The target was a zinc finger CGNR domain-containing protein from Nesterenkonia.

Target sequence: METDELKPAPQPLQLVQQFLNTRSLMRNFDLLDTPLSFAIWCEEVAGMPLEQMPEDRELRRYKSLREALRAVLLAHISGSPAEKASAAQALNRVTGPDLLQASFNELAEPKVSARADTEPSLEGRLMEAAVDAHYKQTWARLKVCANEDCRWSFFDSSKNRSATWCDMAICGSRAKMRLYRQRHNSS

Starting minibinder sequence: MRLLRRVLRDREYAYIYVFLLELRELAEEFEAEYGLKLSREESPEAFFFVEKALKEAGESFEDFTEEEDLRRFMRRHIRRFLRRWFRRHRR

Predicted structure:
């Protein structure tokens, strides 16, 4: 390992990372602000073309889900059981029912899969990816940047699972400089 | 193909179709020039950049009555996005 460069999450977990990254505070965008930008994200990034253009209510629901997931991923950095429990409760309040089902793959291995009465929903795919990552022991490595002006989702491939910023050279330095200014800022 | 059928049912998909065609064409030009590939993850960000430019101009996609005027607007702002992206990622 030559650098501390953070890598994208492995599939299918990368879908969760990508969903979180539909919002960037640093680059001042939110792809869920308009139906068209979200539809393009679904087509080009998620590989899940929408049958119908999403309504504003649906976009607001996805925003709520995204931010509840962000809180869970932020708790991976804190590590406190109370913070994790609180984030989990918030996420469970916004997730829908009947998203997942048991199935067996071609090797007769049991899997938890997105429910697909017709097509799996994006929410179902996200939950499937989270459960899969839990059993692969990669879920705790998916995080969001500790810099509150950033919150970009990254996959922590570091040996000690200790990364707290998406990019130490940028977000780590900005966080340290902000703390310095706060300590020396007079009112 | 799938996008074209959706255009027939919902005209808003026409804007997606036009955008993706122009993005692909222009991205290929920049990729050849810089020796670097544009990730598909940048497609929605490029579109968001175009939408922002449209709002700042006080217009909406429905205001374009001619496809060529829409294509010209999109190409101008796609080029601006690509220049920023490729200069930032040069190497």

All structures and binding outcomes described here were computed rather than measured.

Round 1 made the swap Y13W in binder helix 2, where the tyrosine had hydrogen-bonded to the backbone of target L50 and rested against target M53. Predicted affinity increased, and the variant became the template, the design on which further swaps were made. W13 gave up the hydrogen bond but contacted target A39, L50, Q52 and M53, while binder R6 lost touch with target P49. The larger ring probably buried enough of this mostly nonpolar patch to outweigh the losses.

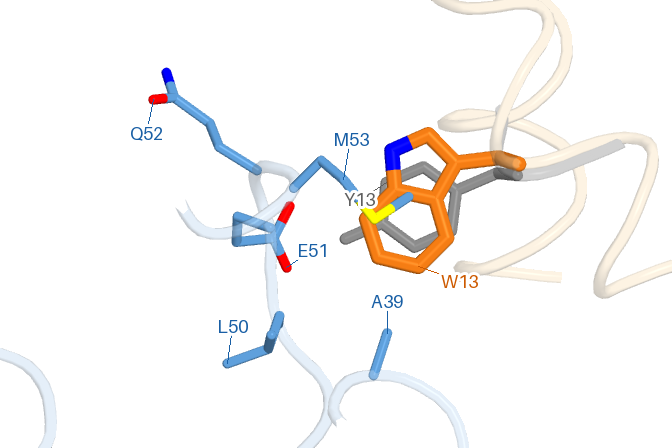
Y13W, with the old side chain in gray, the new one in orange, and target A39, L50, E51, Q52 and M53 in blue. In every panel, a dashed line is a polar contact in that particular model; some don't hold up in repeat predictions, and the text doesn't count them.

Round 2 introduced L20K in helix 2, replacing a leucine that lay against target E44. The swap was predicted to strengthen binding and was kept. K20 stayed against E44 and formed salt bridges with both target E43 and E44, although binder S43 lost its hydrogen bond to E44. A long, positively charged side chain likely suited this acidic pair better than a hydrocarbon did.

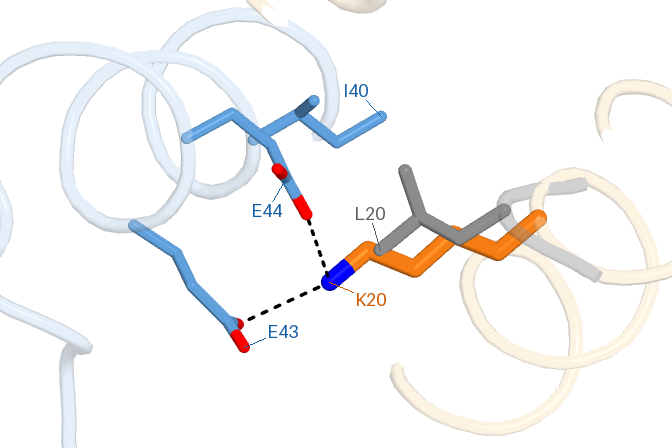
L20K beside target I40, E43 and E44.

In round 3, S39P changed a binder loop residue that had no stable contact with the target. It was predicted to be neutral and was not kept. The proline made no lasting contact either. Binder R40 gained a hydrogen bond to the backbone of target E44, and binder E42 a salt bridge to target R27, without evident benefit.

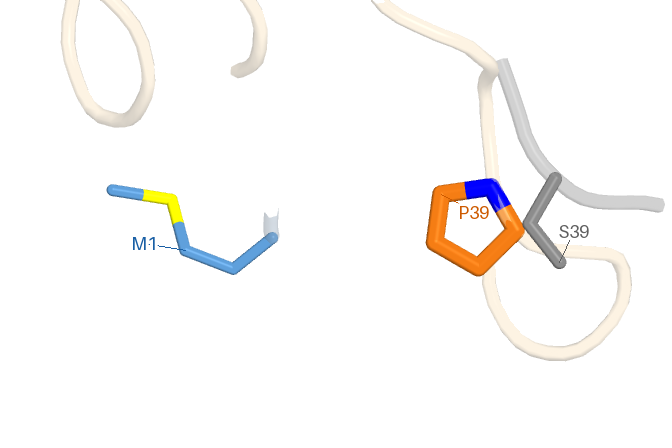
S39P with target M1.

Round 4 combined R6I+W13N+F47V. In helix 1, R6 had formed a salt bridge with target E43, hydrogen-bonded to the backbone of target L50 and touched target E51. W13 had covered the patch around target M53, and F47 in helix 3 had rested on target L36, S37 and I40. Predicted affinity decreased sharply, so the template stood. The binder shifted, and neither I6 nor N13 held on to the target, whereas V47 kept its partners. The lost contacts at positions 6 and 13 were a plausible cause, but no swap was isolated.

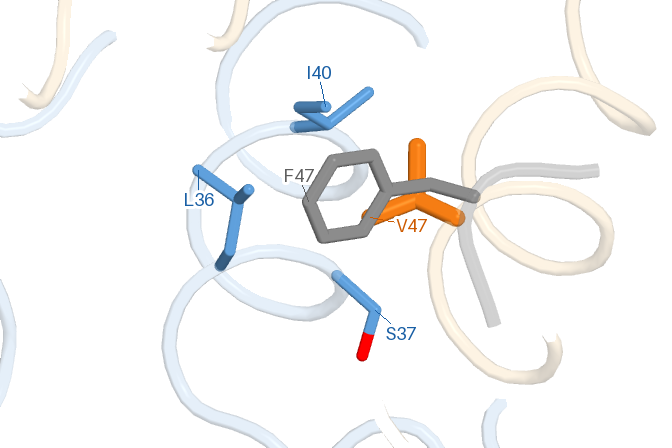
F47V against target L36, S37 and I40.

Round 5 tested R2V+I16L+H89K. R2 in helix 1 had touched target P49 and paired with target E51, I16 in helix 2 had contacted target L36 and I40, and H89 in helix 4 had met target E2. The set was expected to hurt binding and was dropped. V2 only grazed target E51, L16 reached L36 but not I40, and K89 found no regular partner. Either the missing salt bridge or the reduced nonpolar packing could have contributed.

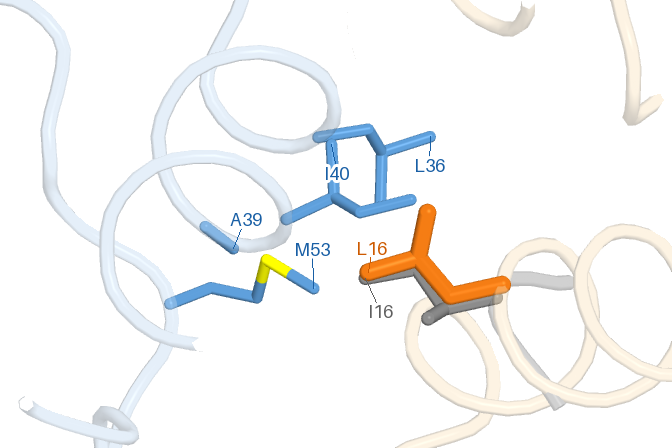
I16L among target L36, A39, I40 and M53.

Round 6 made F49Y at a helix 3 position that did not engage the target. Predicted affinity was essentially unchanged, and the template was retained. The tyrosine also stayed out of the interface, presumably leaving its added hydroxyl nothing on the target to bond with.

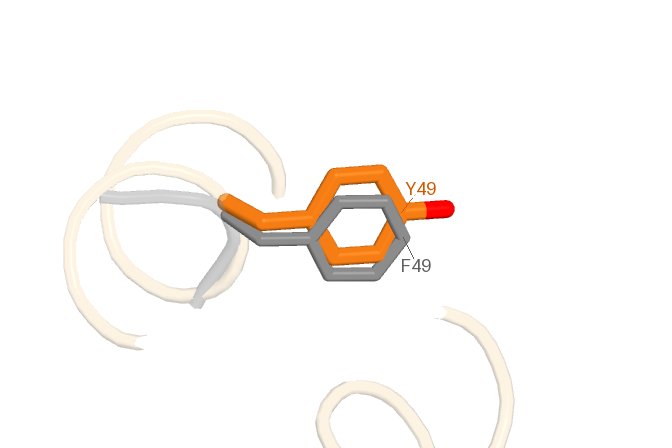
F49Y, with no target residue near enough to draw.

In round 7, E12N replaced a helix 2 glutamate that touched target M53. The swap was expected neither to help nor to hurt and was set aside. N12 contacted target L36 as well as M53, while binder E41 came close to the like-charged target E5. The negative charge at position 12 appeared dispensable.

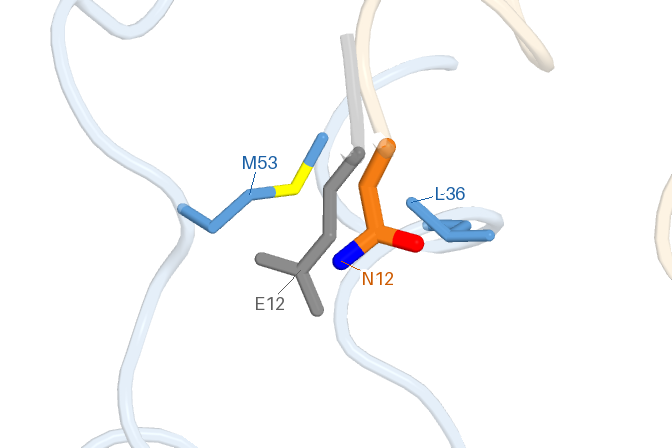
E12N next to target L36 and M53.

Round 8 applied L36I to a binder loop residue without persistent target contacts. The predicted effect was neutral, and the swap was not adopted. The isoleucine likewise stayed clear of the target, so the altered branching probably went unfelt at the interface.

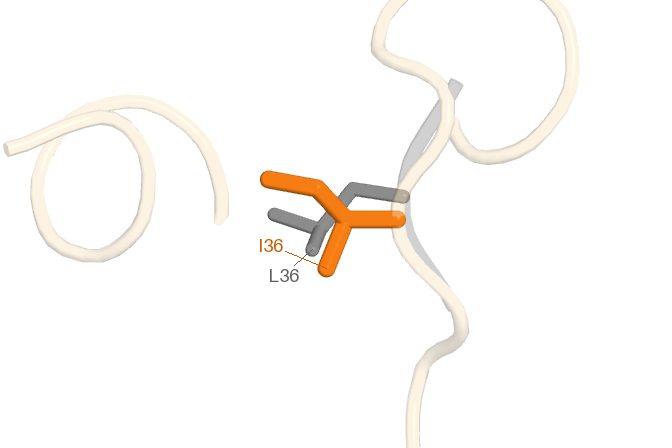
Binder swap L36I, with no target residue within drawing range.

Round 9 introduced P44F in helix 3, where the proline had nestled among target L31, I40, W41 and V45. This was predicted to destabilize the complex greatly and was rejected. F44 contacted target F29, L31, I40 and V45 but not W41. The binder shifted, and although its N-terminus gained contacts, its R6 lost the bonds to target E43 and L50. The site apparently fitted a compact proline and could not take a phenyl ring without displacing the binder.

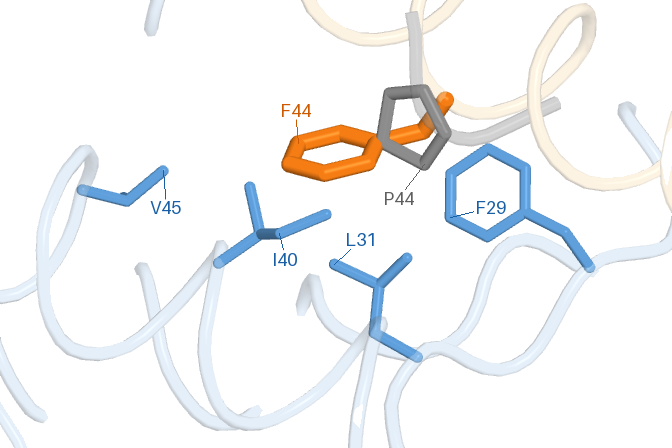
P44F with target F29, L31, I40 and V45, the old binder overlaid on the new pose.

In round 10, F48T replaced a helix 3 ring that lay across target F29, D30 and L31. A large decrease in predicted affinity followed, and F48 was retained. The threonine only brushed target F29, L31 and S37. Binder K52 gained a hydrogen bond to the backbone of target N28, and binder R9 lost one to that of target E51. A short polar side chain probably could not cover the surface that the aromatic ring had buried.

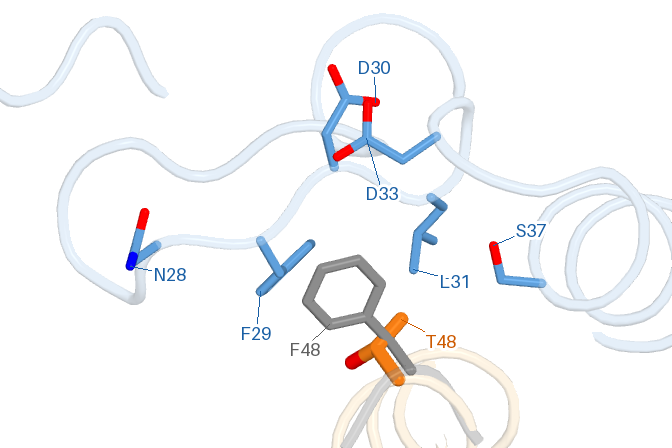
F48T near target F29, D30, L31 and S37.

Round 11 combined R2A+I16Q+F48E. On the target, the arginine had engaged P49 and E51, the isoleucine L36 and I40, and the phenylalanine F29, D30 and L31. The combination was predicted to be strongly deleterious and was discarded. The variant could not be placed reliably on the target, so its contacts were unknown. Putting polar or charged groups at two nonpolar contact sites was a likely cost, though the individual effects could not be separated.

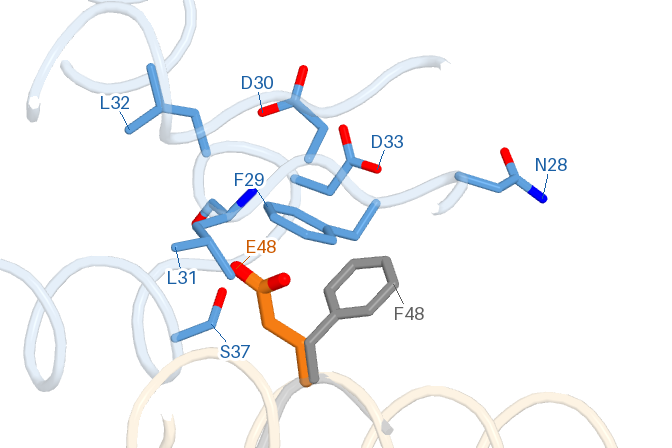
F48E near target F29, D30 and L31, the variant overlaid on the template's pose.

Round 12 tested E12N+F19M+F47M. E12 had touched target M53, F19 in helix 2 had leaned on target I40, and F47 had covered target L36, S37 and I40. Together the swaps were predicted to be beneficial, and all three entered the template. N12 added target L36, M19 only skimmed I40, and M47 kept the ring's partners. Binder F48 gained contact with target T34, and binder E51 met target L36 and hydrogen-bonded to its backbone. The losses included the salt bridge from binder K20 to target E43. Because E12N alone had been neutral, one or both flexible methionines may have let helix 3 settle more closely, but neither was tested alone.

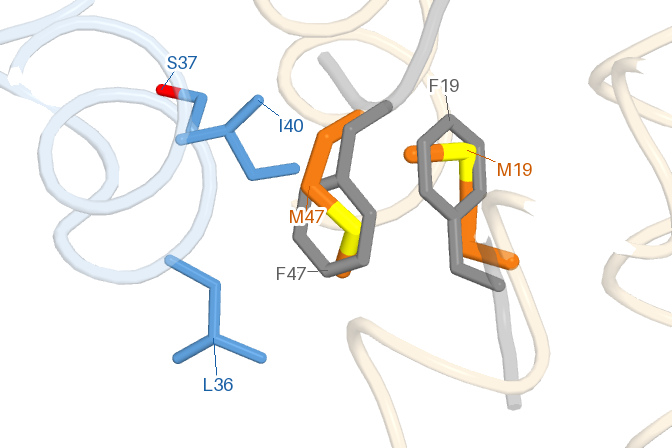
F47M and F19M against target L36, S37 and I40.

Round 13 made N12L+P44W+K52S. N12 had contacted target L36 and M53, P44 had sat against target L31, I40 and W41, and K52 in helix 3 had lightly touched target N28 and T34. Binding was predicted to weaken greatly, and the set was dropped. No dependable bound arrangement emerged. As with P44F, excess bulk at position 44 was a likely cause, although the other swaps could have contributed.

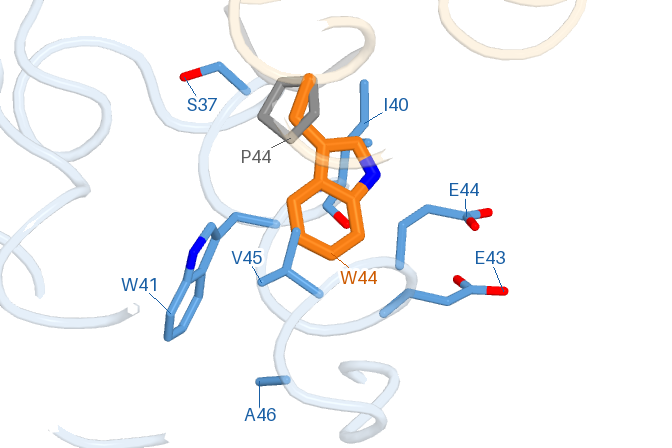
P44W near target I40, W41 and V45, the variant overlaid on the template's pose.

Round 14 introduced E45Y+F61V+R88Y. E45 in helix 3 had formed a salt bridge with target R27 and touched target F29, while loop residue F61 had contacted target L36. R88 in helix 4 had lain against target M1 and the like-charged R27. Predicted affinity fell steeply, leaving the template unchanged. In a shifted pose, Y45 met target F29 and L31, V61 still reached L36, and Y88 contacted target Y180. Losing the salt bridge may have mattered, but the swaps were not separated.

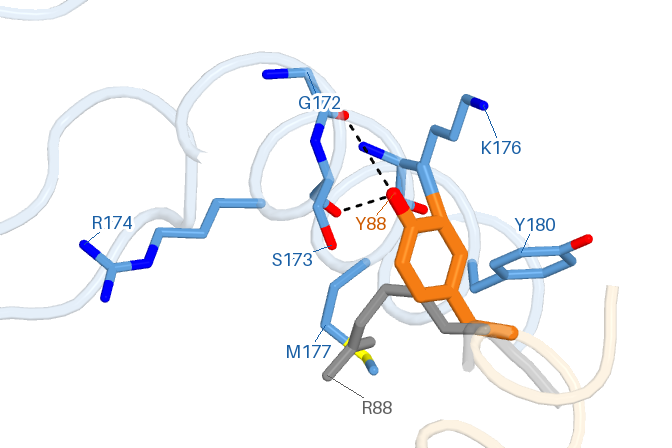
R88Y near target K176, M177 and Y180, the old binder overlaid on the new pose.

In round 15, H89N replaced a histidine near the binder's C-terminus that touched target M1. The predicted stability of the complex hardly changed, and the swap was not kept. N89 had no consistent target partner, which suggested that the histidine's contact was worth little.

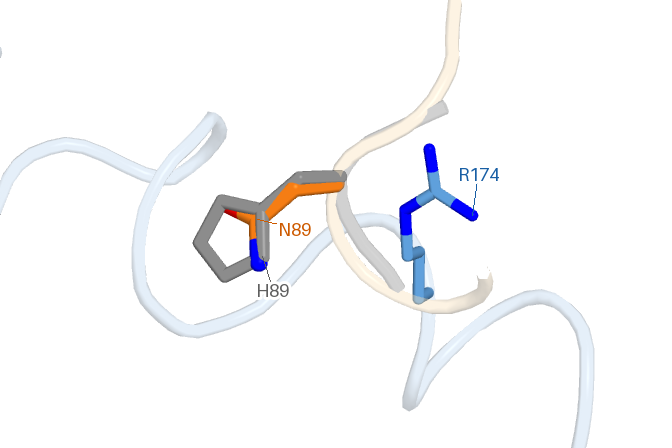
H89N with target R174, the old binder overlaid on the new pose.

Round 16 combined E45N+E51P+H89Y. E45 had engaged target R27 and F29, and H89 target M1. Binder E51 in helix 3 had lain against target T34 and L36 and hydrogen-bonded to the backbone of target L36 and S37. The set was expected to hurt binding severely and was rejected. The binder adopted a different pose, with N45 on target I40, P51 on target D4, and Y89 on target A39 and M53. The loss of both glutamates' polar bonds, or distortion of helix 3 by the new proline, could have been responsible.

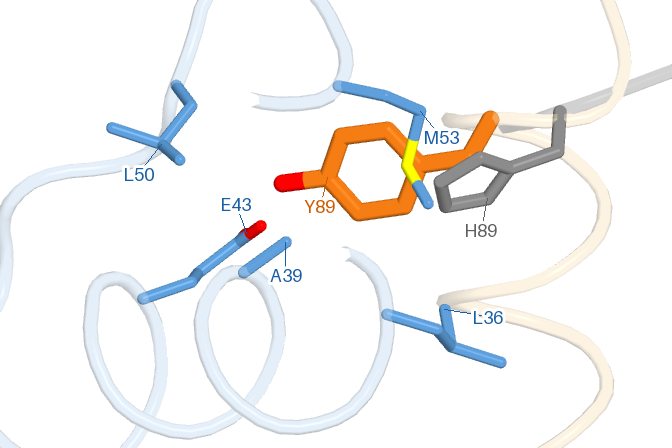
H89Y near target A39 and M53, the old binder overlaid on the new pose.

The best design was the round 12 template, which carried E12N+Y13W+F19M+L20K+F47M. Its interface was modelled with confidence, and its predicted affinity was far higher than that of the starting design.

Final sequence: MRLLRRVLRDRNWAYIYVMKLELRELAEEFEAEYGLKLSREESPEAMFFVEKALKEAGESFEDFTEEEDLRRFMRRHIRRFLRRWFRRHRR

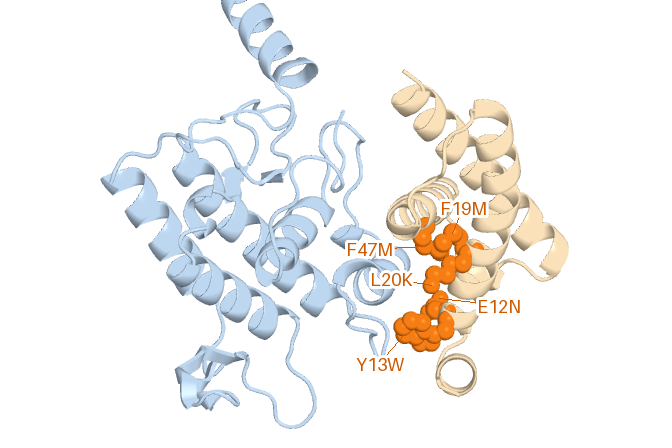
The final complex, with the target in pale blue, the binder in pale orange, and side chains that differ from the start as orange spheres.

Overall, the predictions favored a binder whose helices 2 and 3 covered the target's nonpolar surface with well-fitted side chains. These were a large aromatic at position 13 against target A39, L50 and M53, a compact proline at 44 against target L31, I40 and W41, and a phenylalanine at 48 over target F29 and L31. Hydrophobic I16 and M47 covered target L36 and I40, although their support came only from combined swaps.

Around this core, the predictions favored a positive charge at binder position 20, facing target E44. Less directly, they supported keeping R6 opposite target E43, E45 opposite target R27, and binder E51 at the backbone of target L36 and S37. They argued against bulky rings at 44, a small polar residue at 48, and combinations that removed these charged anchors. The single swaps tried at binder positions 12, 36, 39, 49 and 89 made little predicted difference.